# Nanobody swaps against protein N-terminal glutamine amidohydrolase

The target is protein N-terminal glutamine amidohydrolase from Myxococcales.

Target sequence: MTYAYTPYYCEENVFHLCSDPTLPASTRAAIVVSNALRRVAVAHQRAAPNADAPIIWDYHVLLAAWSVEGWAIWDLDTTLGLPVPLDLYLRASFAYPEGFAPPFDARFRVIPAAQYRSTLCSDRSHMREASGRYRAPPPHWPPIGTGTNLDRFIDMDDDFVGEVVGLAELPAALARLEPSEPTPQ

Starting nanobody, numbered sequentially: QVQLVESGGGLVQTGDSLRLSCAASGRTSSIAIMGWFRQAPGKERELVAAIRVSSGGTYYADFAKGRFTISRDNAKNMLYLRMSSLKPEDTAVYYCAAERPLPARTNLDIFDYWGQGTQVTVSS

All structures and changes in binding here are computed predictions, not measurements.

## Candidate 1

The binder's Leu102 and Pro103 make backbone hydrogen bonds to target Arg39 and Asp58, respectively. What does Leu102Lys/Pro103Leu do?

Prediction: Computed binding goes down. Leu103 nestles against target Tyr8, Met127 and Arg135, but both bonds vanish, and binder Ala50 and Arg52 release target Leu37. These losses may outweigh the new packing.

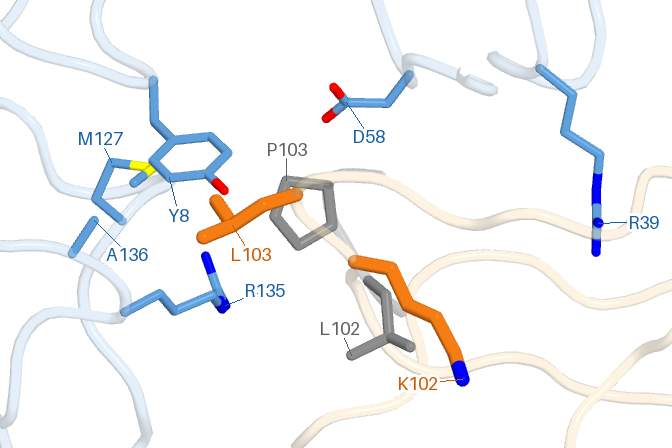
Leu102Lys/Pro103Leu, with old side chains in gray, new ones in orange, and target residues including Tyr8, Arg39 and Asp58 in blue. Throughout, dashed lines are the polar contacts of just the one model drawn; the description keeps to bonds found in a majority of the models.

## Candidate 2

Binder Arg100 and Leu102 both hydrogen-bond to target Arg39 through their backbones. How does Arg100Leu/Leu102Lys fare?

Prediction: Computed binding drops sharply. Leu100 finds no lasting partner, Lys102 only grazes target Asp58, and the nanobody shifts. Losing both bonds probably loosens the CDR3 loop's hold.

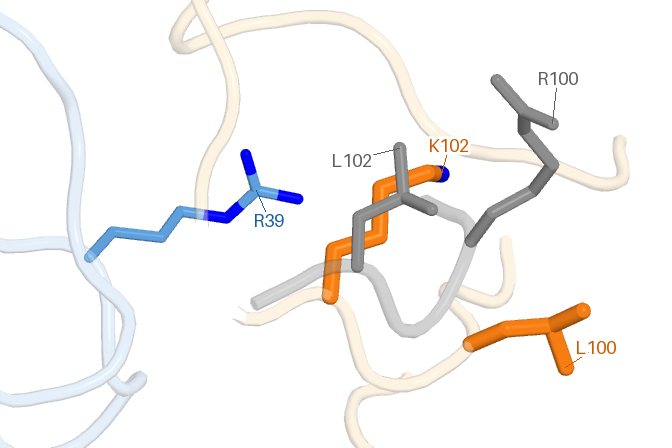
Arg100Leu/Leu102Lys beside target Arg39.

## Candidate 3

Binder Arg52 hydrogen-bonds to target Leu37 and lies near target Arg38 and Arg39, while binder Arg105 pairs backbones with target Ile56. What follows from Arg52Phe/Arg105Phe?

Prediction: Computed binding goes far down. No reliable arrangement of the complex emerges, so contacts cannot explain the loss.

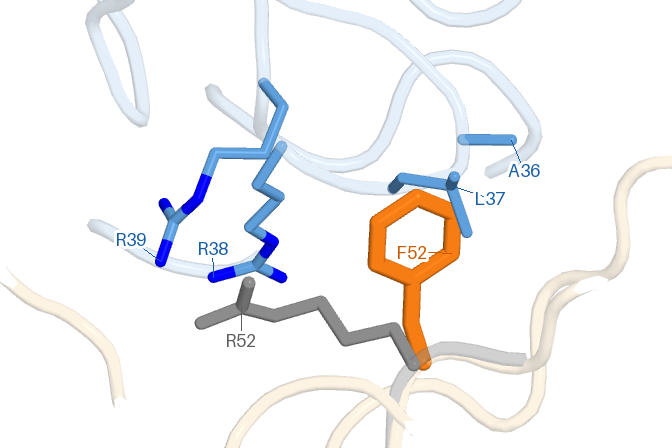
Arg52Phe laid onto the earlier pose, with target Leu37, Arg38 and Arg39.

## Candidate 4

Leu102Gln/Pro103Asn puts polar side chains where the binder's backbone bonds to target Arg39 and Asp58. What happens?

Prediction: Computed binding stays about level, and the starting design remains the running best. Asn103 keeps the backbone bond to target Asp58, adds another hydrogen bond to it and touches target Met127. Lost backbone bonds to target Arg39 and Arg135 may cancel these gains.

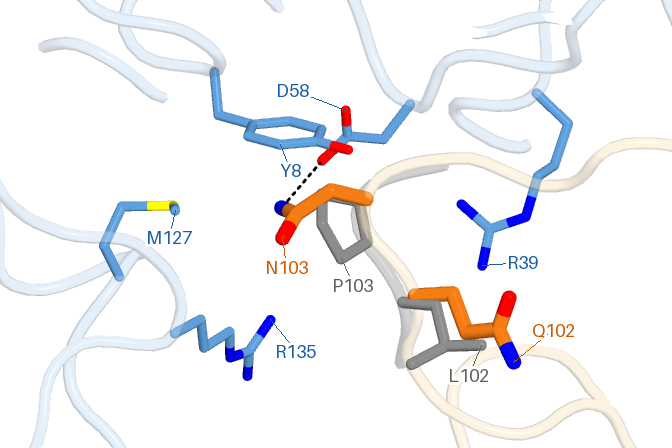
Leu102Gln/Pro103Asn with target Arg39, Asp58 and Met127.

## Candidate 5

Binder Ala50 rests on target Leu37, and binder Ala104 on target Ile55 and Trp57. Binder Ala32 and Asn107 merely brush target Arg39 and Ile56, respectively. What about Ala32Tyr/Ala50Met/Ala104Leu/Asn107Thr?

Prediction: Computed binding falls steeply. Met50 additionally reaches target Pro103, and Tyr32 and Thr107 stay peripheral. Leu104 loses target Trp57, and backbone bonds to target Arg39 and Arg135 disappear. Leucine may be too large at 104, though no swap is isolated.

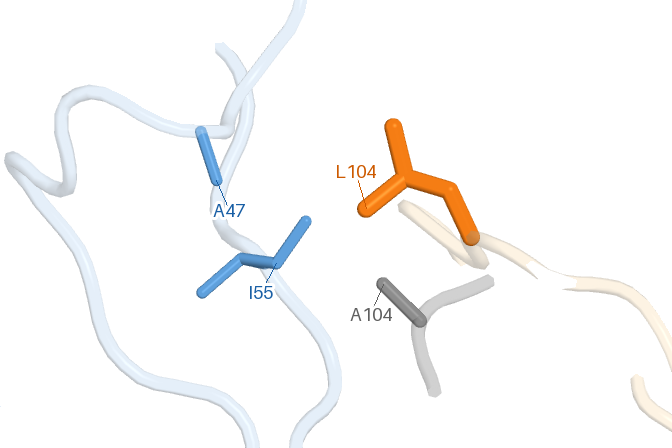
Ala104Leu near target Ala47 and Ile55, with the old binder laid onto the new pose.

## Candidate 6

Binder Pro103 and Arg105 pair backbones with target Asp58 and Ile56, respectively. What is the effect of Pro103Met/Arg105Tyr?

Prediction: There is a large fall in computed binding. Both pairings survive, Met103 meets target Tyr8, Met127 and Arg135, and Tyr105 hydrogen-bonds to target Arg39. However, binder Pro101 and Leu102 lose their backbone bonds to the target, suggesting that the loop accommodates the swaps at a cost.

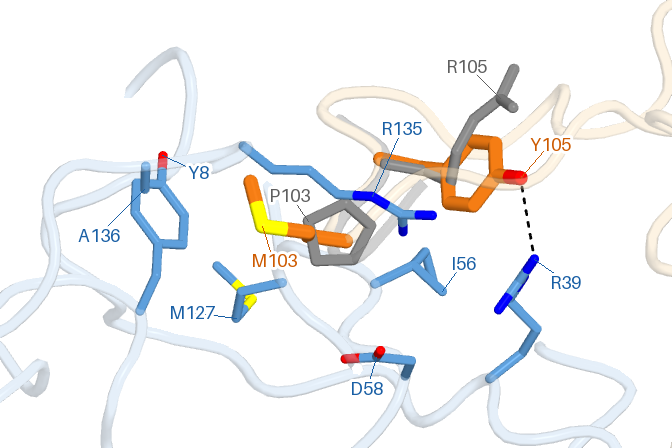
Pro103Met/Arg105Tyr among target Tyr8, Arg39, Ile56 and Met127.

## Candidate 7

In the binder's CDR1, Ile33 lies against target Leu37 and Arg39; in its CDR2, Gly57 skims target Ala36 and Leu37. How does Ile33Leu/Gly57Ser compare?

Prediction: Computed binding declines. Ser57 hydrogen-bonds to target Asp155, and the repositioned binder gains backbone bonds to target Arg39. Yet binder Leu33, Ala50 and Arg52 all lack close packing with target Leu37, a plausible source of the loss.

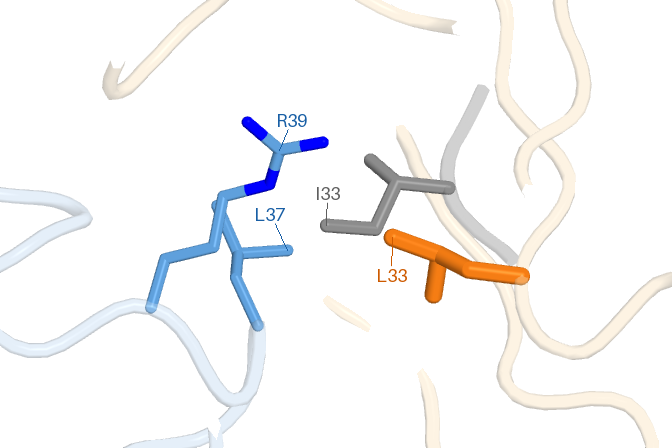
Ile33Leu next to target Leu37 and Arg39.

## Candidate 8

Binder Ala50 and Tyr59 share target Leu37, with Tyr59 also covering target Pro102 and Pro103. Binder Ser55 grazes target Ala36 and Arg38, and binder Ala104 meets target Ile55 and Trp57. What does Ala50Trp/Ser55Tyr/Tyr59Val/Ala104Phe bring?

Prediction: Computed binding goes down heavily. The nanobody cannot be placed with confidence, so crowding by the new aromatic rings is only a guess.

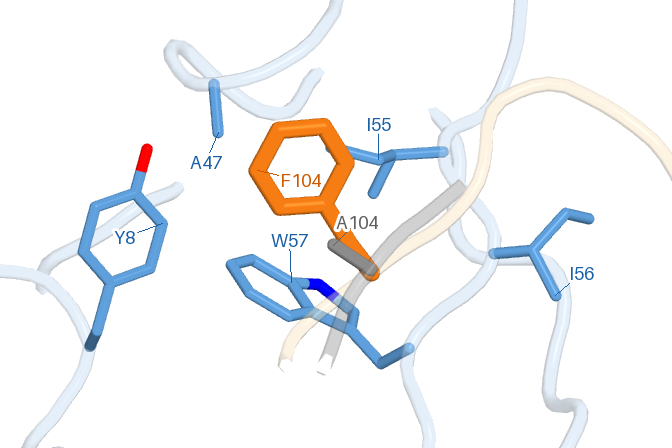
Ala104Phe with target Ile55, Ile56 and Trp57.

## Candidate 9

Binder Arg52 bonds to target Leu37's backbone, close to target Arg38 and Arg39, and binder Leu102's backbone bonds to that Arg39. Where does Arg52His/Leu102Gly lead?

Prediction: Computed binding goes up, making this the running best. His52 retains packing with target Leu37 and Arg38 without the hydrogen bond. Gly102 makes only glancing contacts, and binder Pro101 loses its bond to target Arg135. A mostly neutral histidine probably eases repulsion from the target's arginines, though glycine's flexibility may also contribute.

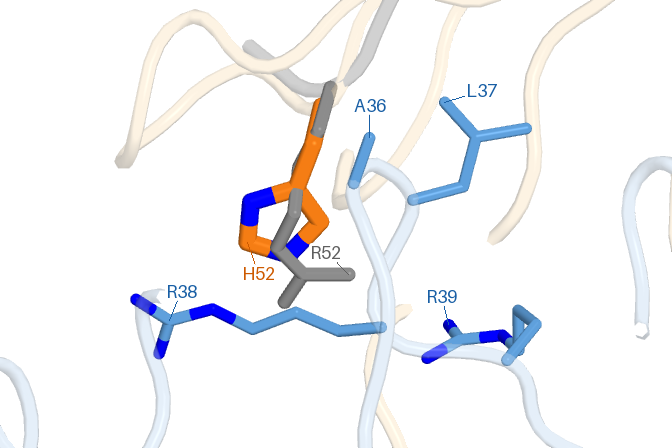
Arg52His beside target Leu37, Arg38 and Arg39.

## Candidate 10

Binder Glu99 forms a salt bridge with target Arg39, and binder Arg105 lies along target Ile56, backbone to backbone. What does adding Glu99Ser/Arg105Thr to the running best do?

Prediction: It sends computed binding far down. Ser99 offers target Arg39 only a hydrogen bond, and Thr105 leaves target Ile56. Despite new backbone bonds to that arginine, contacts with target Trp57 and Asp58 go too. The lost charge pair and strand contacts probably both matter.

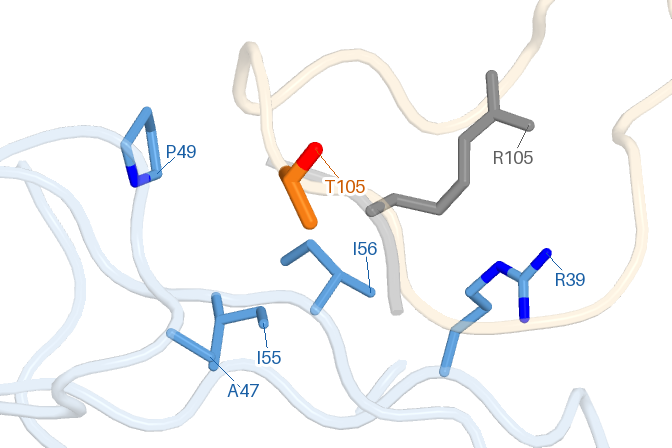
Arg105Thr with target Pro49, Ile55 and Ile56.

## Candidate 11

Binder Ile33 touches target Leu37 and Arg39, and binder Glu99 pairs with that arginine's charge. What comes of Ile33Glu/Glu99Gln?

Prediction: Computed binding plunges. With no trustworthy structure the cause is uncertain, but an acid at 33 seemingly cannot replace both the nonpolar packing and the original salt bridge.

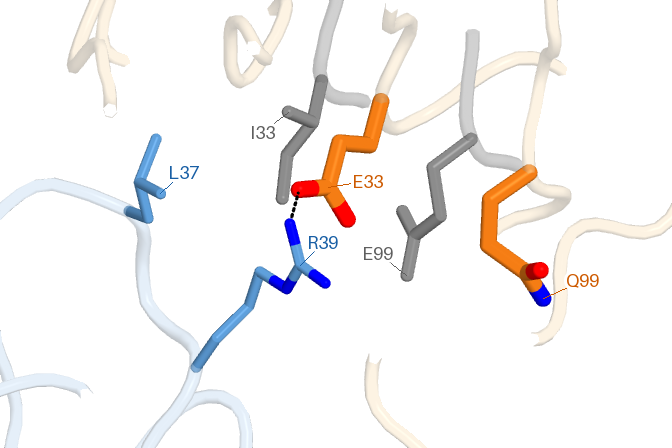
Ile33Glu/Glu99Gln with target Leu37 and Arg39.

## Candidate 12

Binder Pro103 now rests on target Tyr8 while bonding to target Asp58, and binder Ile33 contacts target Leu37 and Arg39. How does Ile33Leu/Pro103His perform?

Prediction: Computed binding goes down. His103 engages target Asp58 more closely but leaves Tyr8, and Leu33 moves to target Arg38. The nanobody settles differently, taking its Ala50 and His52 off target Leu37, which may explain the decline.

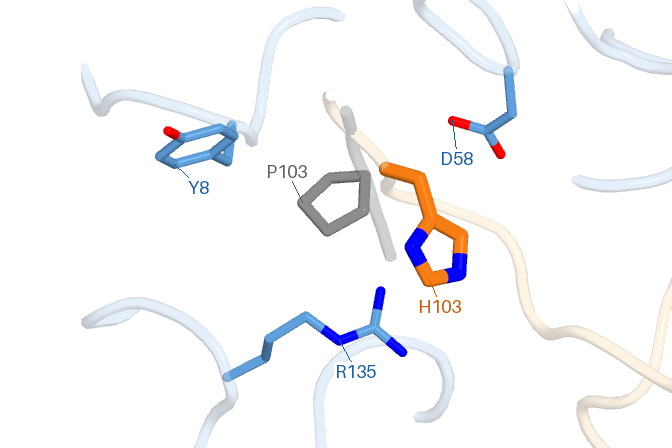
Pro103His near target Tyr8, Asp58 and Arg135.

## Candidate 13

Binder Tyr59 spans target Leu37, Pro102 and Pro103, while binder Ile33 meets target Leu37 and Arg39. What results from Ile33Leu/Tyr59Thr?

Prediction: The pair lowers computed binding. Leu33 keeps the same partners, but Thr59 misses target Pro102, and CDR3 loses some packing with target Ile56 and Phe104. Threonine may cover this nonpolar surface less well than a ring, although Leu33 could share responsibility.

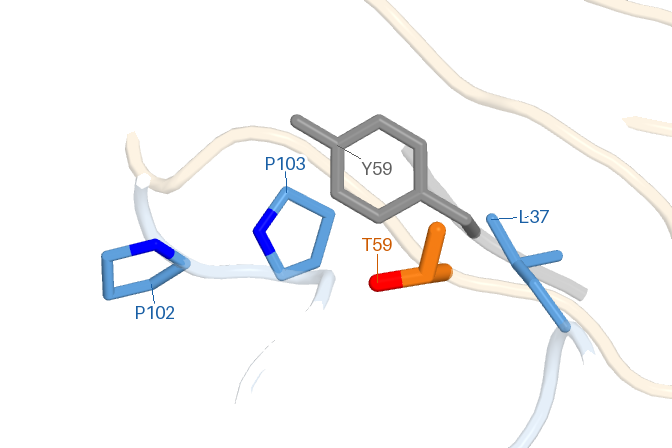
Tyr59Thr with target Leu37, Pro102 and Pro103.

## Candidate 14

Binder Gly102 brushes target Arg39, Asp58 and Arg135. Binder Pro103, Ala104 and Thr106 together contact target Tyr8, Asp58, Ile55, Trp57 and Pro49. What about Gly102Pro/Pro103Leu/Ala104Gly/Thr106Ser?

Prediction: Computed binding goes down a long way. Pro102 meets target Ile56 and Asp58, Leu103 meets target Tyr8 and Arg135, and Ser106 keeps target Pro49. Gly104 hardly reaches the target's strand, while the bond to target Asp58 and packing on target Phe104 disappear. Thinner hydrophobic contact is a likely contributor.

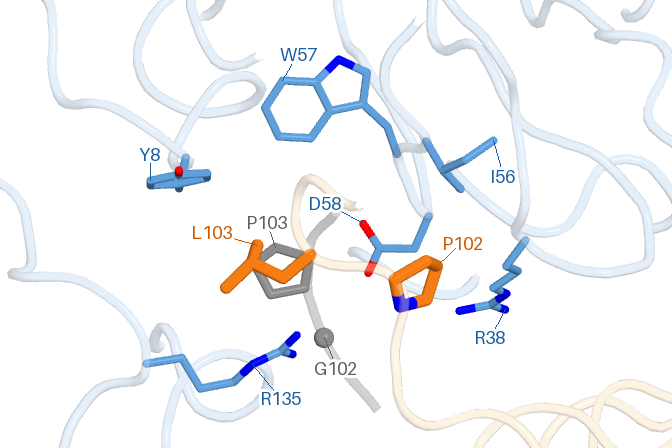
Gly102Pro/Pro103Leu among target Tyr8, Ile56, Asp58 and Arg135.

## Candidate 15

Binder Ile33 and His52 flank target Leu37, binder Pro103 touches target Tyr8 and Asp58, and binder Leu108 covers target Ile56 and Phe104. What does Ile33Val/His52Arg/Pro103Leu/Leu108Pro do?

Prediction: A steep drop in computed binding follows. Leu103 reaches target Tyr8, Met127 and Arg135, but Val33 scarcely meets target Leu37, and binder Pro108 and Ile110 miss target Phe104. That lost packing, plus renewed positive charge beside target Arg38, probably accounts for the drop.

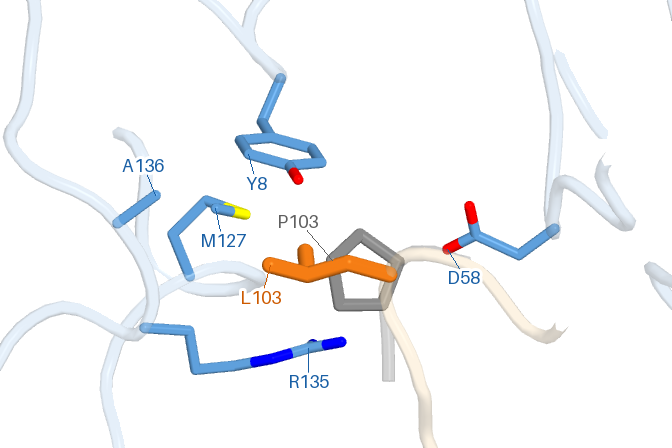
Pro103Leu with target Tyr8, Met127 and Arg135.

## Candidate 16

Binder Pro101 grazes target Arg39 and Arg135, and binder Asn107 grazes target Ile56. Binder Pro103 contacts target Tyr8 and Asp58, and binder Ala104 target Ile55 and Trp57. How does Pro101Glu/Pro103Leu/Ala104Val/Asn107Asp fare?

Prediction: Computed binding goes up, and these swaps join the running best. Glu101 forms a salt bridge with target Arg135, and Leu103 trades its backbone bond for packing on target Tyr8, Met127 and Arg135. Val104 keeps both partners, Asp107 stays peripheral, and binder Ile33 leaves target Leu37. Since Leu103 also appears in losing candidates, the gain probably depends on its neighbors, perhaps the new charge pair.

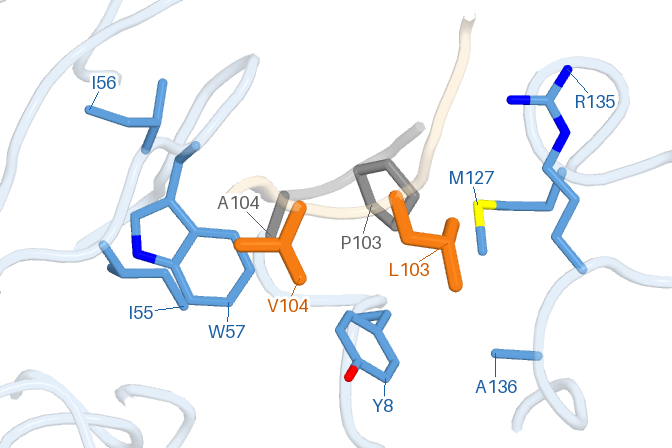
Pro103Leu/Ala104Val with target Tyr8, Ile55, Trp57, Met127 and Arg135.

## What the target wants

The overall best combines Arg52His/Leu102Gly with Pro101Glu/Pro103Leu/Ala104Val/Asn107Asp, and its computed binding is far above the starting design's.

Final sequence: QVQLVESGGGLVQTGDSLRLSCAASGRTSSIAIMGWFRQAPGKERELVAAIHVSSGGTYYADFAKGRFTISRDNAKNMLYLRMSSLKPEDTAVYYCAAEREGLVRTDLDIFDYWGQGTQVTVSS

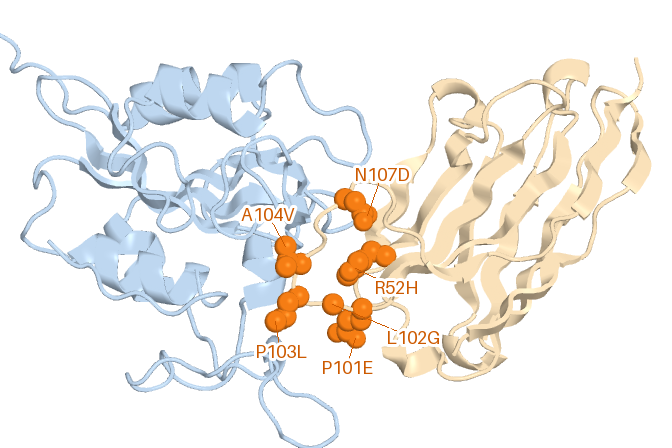
The final complex, with the target pale blue, the binder pale orange and changed side chains as orange spheres.

The predictions favor acids at binder positions 99 and 101, facing target Arg39 and Arg135, and a mostly neutral histidine at 52 beside target Arg38.

They also favor well-fitted nonpolar contact. Binder Ala50 and Tyr59 cover target Leu37, binder Leu103 sits against target Tyr8 and Met127, and binder Leu108 and Ile110 cover target Phe104. Along the target's Ile55 to Trp57 strand, the binder does best with a compact alanine or valine at 104 and Arg105's backbone pairing intact.

The predictions argue against removing the acid at binder position 99, replacing Ile33, shrinking Tyr59, adding much bulk at 50 or 104, and placing positive charge near the target's arginines. Because every candidate combines swaps, these preferences for single positions remain inferences.